Student: The target is HPr from Eubacteriales, the phosphocarrier protein of the phosphotransferase system. The site is a largely helical surface bordered by loops and a strand, and the binder is an antibody Fv.

The target sequence is: MERKVTIVNASGLHARPAGMFVKKASEFKSSVEIEFNGKKINAKSIMGVMSLGLAKGNEIKIIANGEDAQSALDALVALVESGFGE

The starting design is: VH: QVQLVESGPGRVKPSQTLSLTCTVSGDSDSKSVYQDNWIRQPAGKELEWIGRILNSGSTTYNPSLKSRVTISVDRSKNEFSLTLNSVTAADTAVYFCGRYEAGNLREYWGQGTLVTVSS VL: AIQMTQSPSTLSASVGDRVTITCRASQDILLALAWYQQKPGKAPKLLIYDEDKLQSGVPTRFSGSGSGTEFTLTISSLQPDDFASYYCQQFGNSLTFGRGTKVEIK

Predicted starting complex, target first:
Amino acid sequence: MERKVTIVNASGLHARPAGMFVKKASEFKSSVEIEFNGKKINAKSIMGVMSLGLAKGNEIKIIANGEDAQSALDALVALVESGFGE
Amino acid sequence: QVQLVESGPGRVKPSQTLSLTCTVSGDSDSKSVYQDNWIRQPAGKELEWIGRILNSGSTTYNPSLKSRVTISVDRSKNEFSLTLNSVTAADTAVYFCGRYEAGNLREYWGQGTLVTVSS
Amino acid sequence: AIQMTQSPSTLSASVGDRVTITCRASQDILLALAWYQQKPGKAPKLLIYDEDKLQSGVPTRFSGSGSGTEFTLTISSLQPDDFASYYCQQFGNSLTFGRGTKVEIK
Repeated sequence: MERKVTIVNASGLHARPAGMFVKKASEFKSSVEIEFNGKKINAKSIMGVMSLGLAKGNEIKIIANGEDAQSALDALVALVESGFGE
Repeated sequence: QVQLVESGPGRVKPSQTLSLTCTVSGDSDSKSVYQDNWIRQPAGKELEWIGRILNSGSTTYNPSLKSRVTISVDRSKNEFSLTLNSVTAADTAVYFCGRYEAGNLREYWGQGTLVTVSS
Repeated sequence: AIQMTQSPSTLSASVGDRVTITCRASQDILLALAWYQQKPGKAPKLLIYDEDKLQSGVPTRFSGSGSGTEFTLTISSLQPDDFASYYCQQFGNSLTFGRGTKVEIK
């Protein structure tokens, strides 16, 4: 399963937003990846997520596979669209 | 396997600019997601992070050095570089370059190069 | 800037001992904590990333734990190869190292 979403917060997926994203993704049993510019990374690793360098305005694909994949995508898209409380 | 080698002058005069280059060999970059870092260690002292550059070109610097430091890449030569302006004796240290490849969870470091700041 | 307070600065231990090293961050860094080992004259070696994930090729006697602002590296049974200096590093915004812990032979 996959969903596209655009980063809307000023700091992007760096620092605290990256940590919030990774913690949320880690609540689910499904595998979760982020794809950006043809590159995939494990969304459950903060070192990995921060290596993507995601900024405001970047469109990403969130890919989830597993029993709770729909719930994972719904939660992560909602988190990204909320702007991580920024 | 990926190998990193630091190169540059071993001595720099006070007030001048320190320039180092890290050459990366054995790397297949087409699908890599990685971070490139510079760190340093004065003799007998703790590690100090200098800065990081990502594939995207995004840089992050140690706030205590930010006004003097630049990290850049030359993708055609598979190199990334450190420039530190207005050096003093406090900048004397062993400098290491490093790469973390997030896709394969591998970390690589150069062997380090001593830079001495003296007249 | 985020400050990292690492303790102890020096620790004497014998082979087989359980060793615990602690870092405290001045603010919540979530999962953005790594542990490094460094031997004299060598580059640091990553042991633990993302607070508690073991780097490939690192022995399972190394483990990380913690939450938010308090973090621990544990060596469950110290081996001769483990006498070295250890550094925590936050990588949430400014990639700050702790001051290090030297683990010495008792």

How should I read the comparisons?

Tutor: All structures and binding changes are computed predictions, not measurements. Each mutant is compared with the template, the best design so far. Numbering is sequential along each chain, and binder residues are marked heavy-chain or light-chain.

Student: Does heavy-chain K31R with light-chain F91Y retain, exceed or fall short of the template's binding?

Tutor: It is predicted to retain it. Either basic residue at heavy-chain 31, in CDR-H1, only grazes target K39. In CDR-L3, tyrosine keeps phenylalanine's packing against target I46 and M47 but loses M50. The template stays.

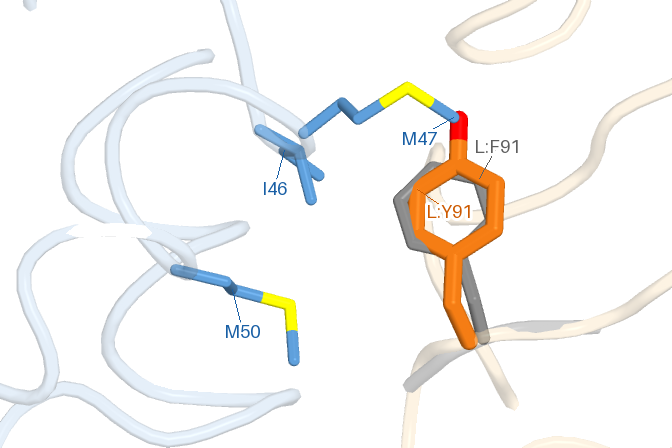
Light-chain F91Y is shown with target I46, M47 and M50, with the old side chain gray, the new one orange and target residues blue. Dashes in these pictures mark polar contacts in a single prediction; the text counts only contacts that most of the models share.

Student: Does heavy-chain K31S make the binder stick better?

Tutor: No, predicted binding stays roughly where it was. Serine brushes target K39 as lysine does. Neighbouring heavy-chain S32 loses its backbone hydrogen bond to that residue, apparently at little cost.

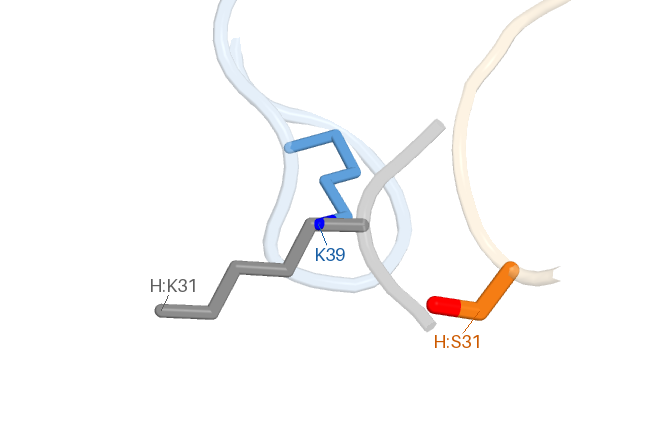
Heavy-chain K31S is shown near target K39, with the old binder laid onto the new pose.

Student: Does light-chain G92F compromise recognition?

Tutor: No, predicted recognition improves. This CDR-L3 glycine scarcely reaches target A15 and M50, whereas phenylalanine rests against A15 and R16. The ring probably covers alanine's methyl group and arginine's aliphatic stem, outweighing the packing lost between heavy-chain Q35 and target S51, and between light-chain L31 and target V22. This mutant becomes the template.

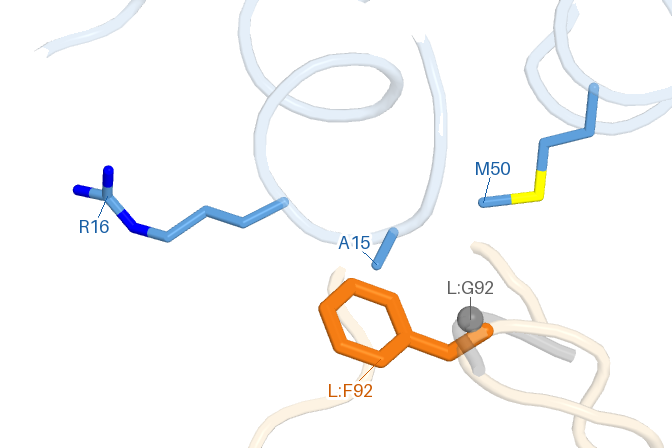
Light-chain G92F is shown with target A15, R16 and M50.

Student: Is light-chain F91V an improvement?

Tutor: No, it is a predicted step backward. Phenylalanine lies against target I46, M47 and M50, while valine only skims M50. It seems too short for this hydrophobic patch, even though heavy-chain Q35 gains packing with target S51, and light-chain A32 with target I46.

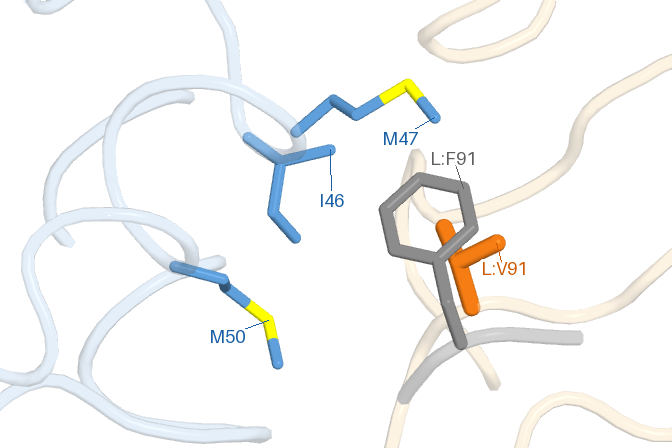
Light-chain F91V is shown with target I46, M47 and M50.

Student: How does heavy-chain L54M measure up to the template?

Tutor: Its predicted binding falls short. Both side chains sit against target S51 from CDR-H2, so the contacts do not explain the loss.

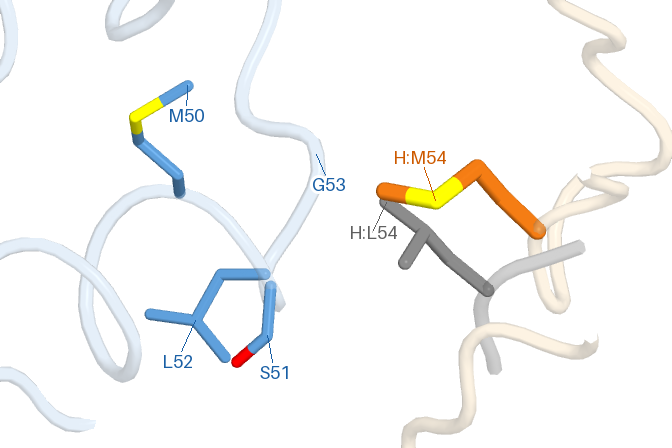
Heavy-chain L54M is shown with target M50, S51, L52 and G53.

Student: Does heavy-chain S32L strengthen binding?

Tutor: No, modelled binding is about the same. This CDR-H1 position trades its backbone hydrogen bond to target K39 for a glancing contact, and leucine finds no packing partner.

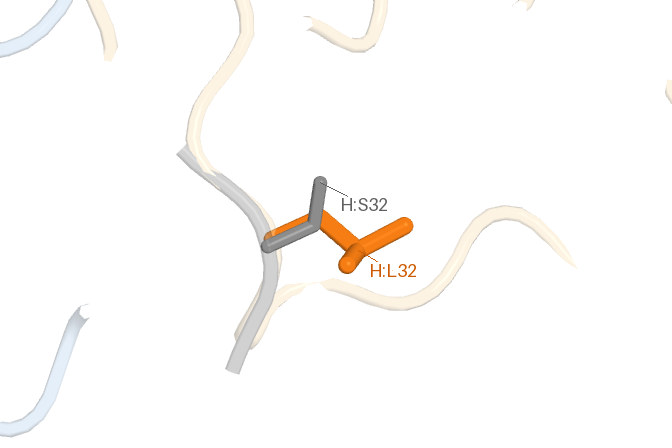
Heavy-chain S32L is shown, with no target residue close enough to draw.

Student: Do heavy-chain G103T and light-chain L30S together compromise recognition?

Tutor: No, recognition is predicted to improve. In CDR-H3, threonine lightly touches target K40 and I41, where glycine brushes only K40. In CDR-L1, serine gives up leucine's packing against target R16 and G19, and merely grazes G19, K23 and I46. These contacts offer no clear reason for the gain, and neither mutation can be credited alone. Both enter the template.

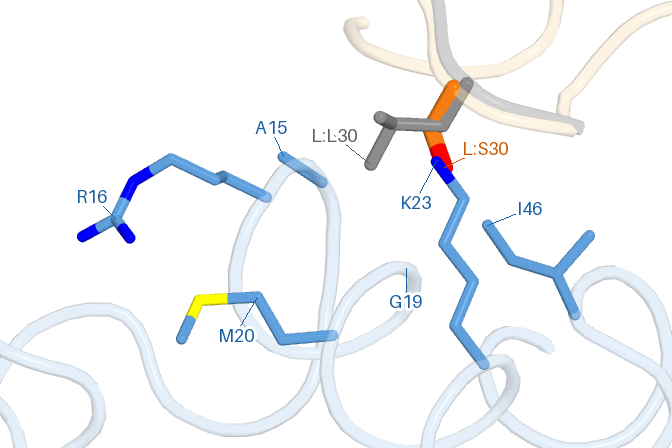
Light-chain L30S is shown with target A15, R16, G19, M20, K23 and I46.

Student: Is heavy-chain K31S an improvement on this template?

Tutor: No, it is predicted to be on par. Lysine and serine both just skim target G38 and K39, suggesting that the charge here matters little.

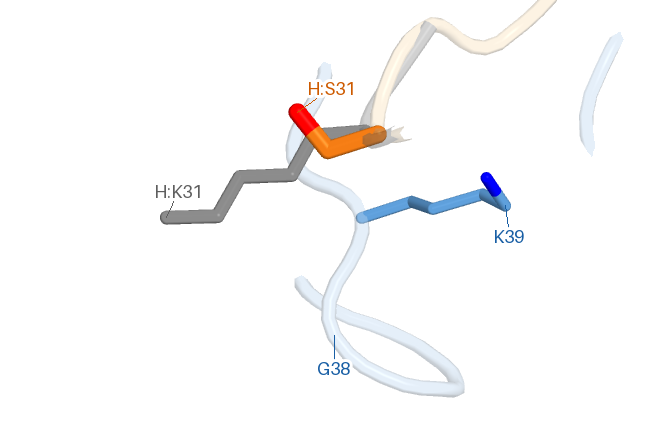
Heavy-chain K31S is shown with target G38 and K39.

Student: Does heavy-chain S30P with light-chain D50T match, exceed or fall short of the template?

Tutor: It falls far short in predicted binding. Light-chain D50, in CDR-L2, packs against target S45 and I46 and hydrogen-bonds to S45 and the backbone of I46 and M47. Threonine keeps only the I46 packing. A carboxylate suits the exposed backbone NH groups at the start of a helix, so losing it is the likely cause. Proline in CDR-H1 preserves serine's backbone hydrogen bond to target K39, and heavy-chain Q35 gains packing with target S51.

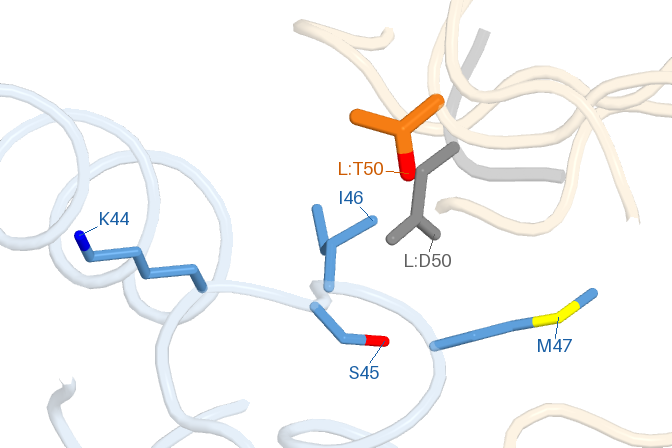
Light-chain D50T is shown with target K44, S45, I46 and M47.

Student: Does heavy-chain S30P alone make the binder stick better?

Tutor: No, computed binding hardly moves. The backbone hydrogen bond to target K39 survives again. That points to light-chain D50T as the source of the previous loss.

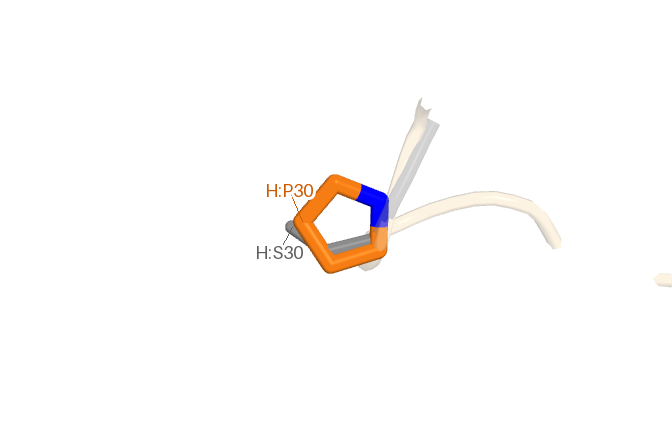
Heavy-chain S30P is shown, with no target residue near enough to draw.

Student: Does heavy-chain Y34N with light-chain F92Y compromise recognition?

Tutor: No, predicted recognition is essentially unaffected. Either residue at heavy-chain 34, in CDR-H1, only grazes target S51. Light-chain Y92 keeps the ring against target A15 and R16 and adds a hydrogen bond to the R16 backbone. Heavy-chain Q35 and N55 gain packing with target S51 and K39 respectively, and heavy-chain T103 bonds to the target K40 backbone. The extra contacts bring no clear benefit, so the template stays.

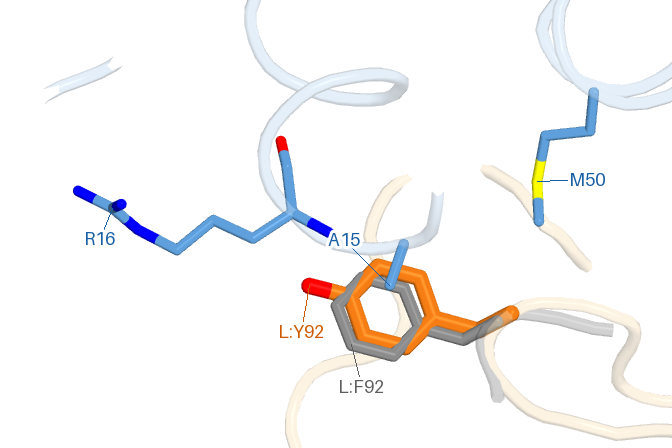
Light-chain F92Y is shown with target A15, R16 and M50.

Student: Is heavy-chain S32W an improvement?

Tutor: No, the prediction puts it on par. Like leucine, tryptophan loses the backbone hydrogen bond and only brushes target K39. This position seems to tolerate bulk without using it.

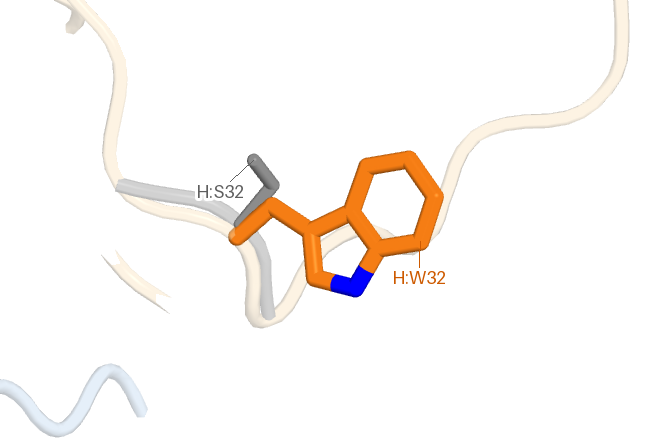
Heavy-chain S32W is shown, with no target residue close enough to draw.

Student: Where does heavy-chain L54I with light-chain D50T stand against the template?

Tutor: Its expected binding falls far short. Threonine again loses the hydrogen bonds to target S45, I46 and M47. Isoleucine replaces leucine's packing against target S51 with faint contacts to S51, L52 and G53. The mutation shared with the earlier large loss, light-chain D50T, probably dominates, though both may contribute.

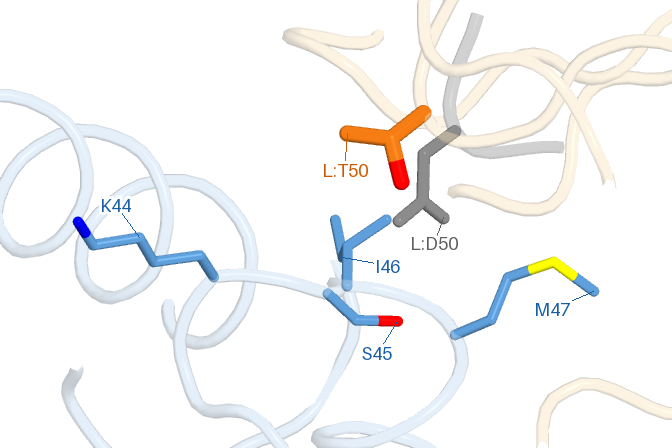
Light-chain D50T is shown with target K44, S45, I46 and M47.

Student: Does heavy-chain A102T tighten binding?

Tutor: No, predicted binding stays about level. This CDR-H3 alanine skims target G48 and S51, while threonine packs against both and M47. Heavy-chain T103 gains a hydrogen bond to the target K40 backbone, but heavy-chain S32 loses its bond to target K39. The gains and losses may cancel.

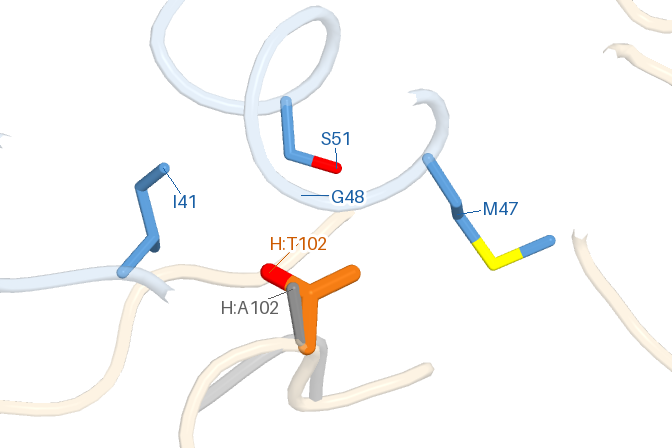
Heavy-chain A102T is shown with target I41, M47, G48 and S51.

Student: Does heavy-chain L54N with light-chain F91Y compromise recognition?

Tutor: Yes, predicted recognition suffers. Asparagine loses leucine's packing against target S51 and makes no consistent contact. Tyrosine holds target M47 but loses I46. Since light-chain F91Y is tolerated in an earlier pairing, heavy-chain L54N is the likelier cause, but the templates differ and neither mutation is isolated.

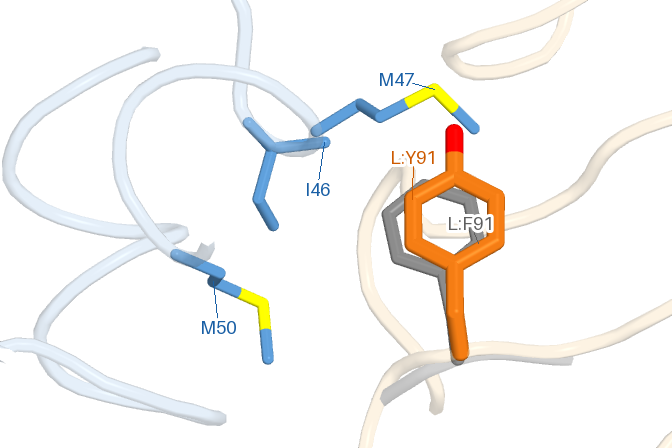
Light-chain F91Y is shown with target I46, M47 and M50.

Student: Which design comes out best overall?

Tutor: The one carrying heavy-chain G103T with light-chain L30S and G92F. It is predicted to bind far better than the starting design, and its interface is modelled with confidence.

Its sequence is: VH: QVQLVESGPGRVKPSQTLSLTCTVSGDSDSKSVYQDNWIRQPAGKELEWIGRILNSGSTTYNPSLKSRVTISVDRSKNEFSLTLNSVTAADTAVYFCGRYEATNLREYWGQGTLVTVSS VL: AIQMTQSPSTLSASVGDRVTITCRASQDISLALAWYQQKPGKAPKLLIYDEDKLQSGVPTRFSGSGSGTEFTLTISSLQPDDFASYYCQQFFNSLTFGRGTKVEIK

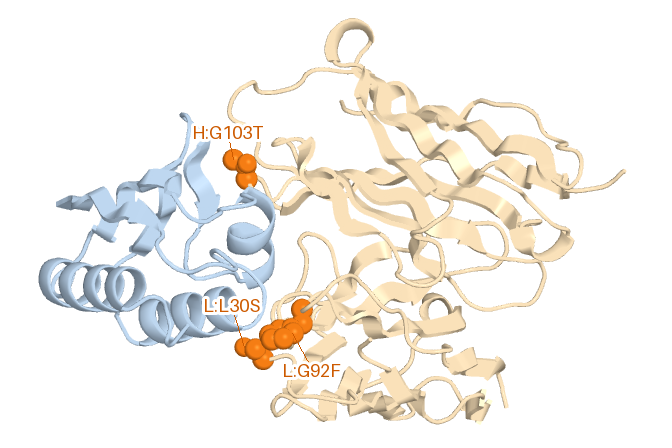
The final complex is shown with the target pale blue, the binder pale orange and side chains that differ from the start as orange spheres.

Student: What does this target want from a binder?

Tutor: The predictions favor aspartate at light-chain 50, bonding to target S45 and the backbone of I46 and M47. They also favor aromatic rings at light-chain 91, against target I46 and M47, and at light-chain 92, against target A15 and R16. Leucine is preferred at heavy-chain 54, beside target S51. Heavy-chain T103 and light-chain S30 are supported only as a pair.

Other contacts are modelled but untested. Heavy-chain Y100 and light-chain Y49 lie against target M47, and light-chain L31 against target K23. Heavy-chain V33 covers target K39, I41, S51 and L52, while heavy-chain Q35 hydrogen-bonds to target S51.

The mutations tried at heavy-chain 30, 31, 32, 34 and 102 make little predicted difference. The predictions argue against shrinking light-chain F91 to valine, against replacing heavy-chain L54, even with methionine, and most of all against trading the light-chain D50 carboxylate for threonine.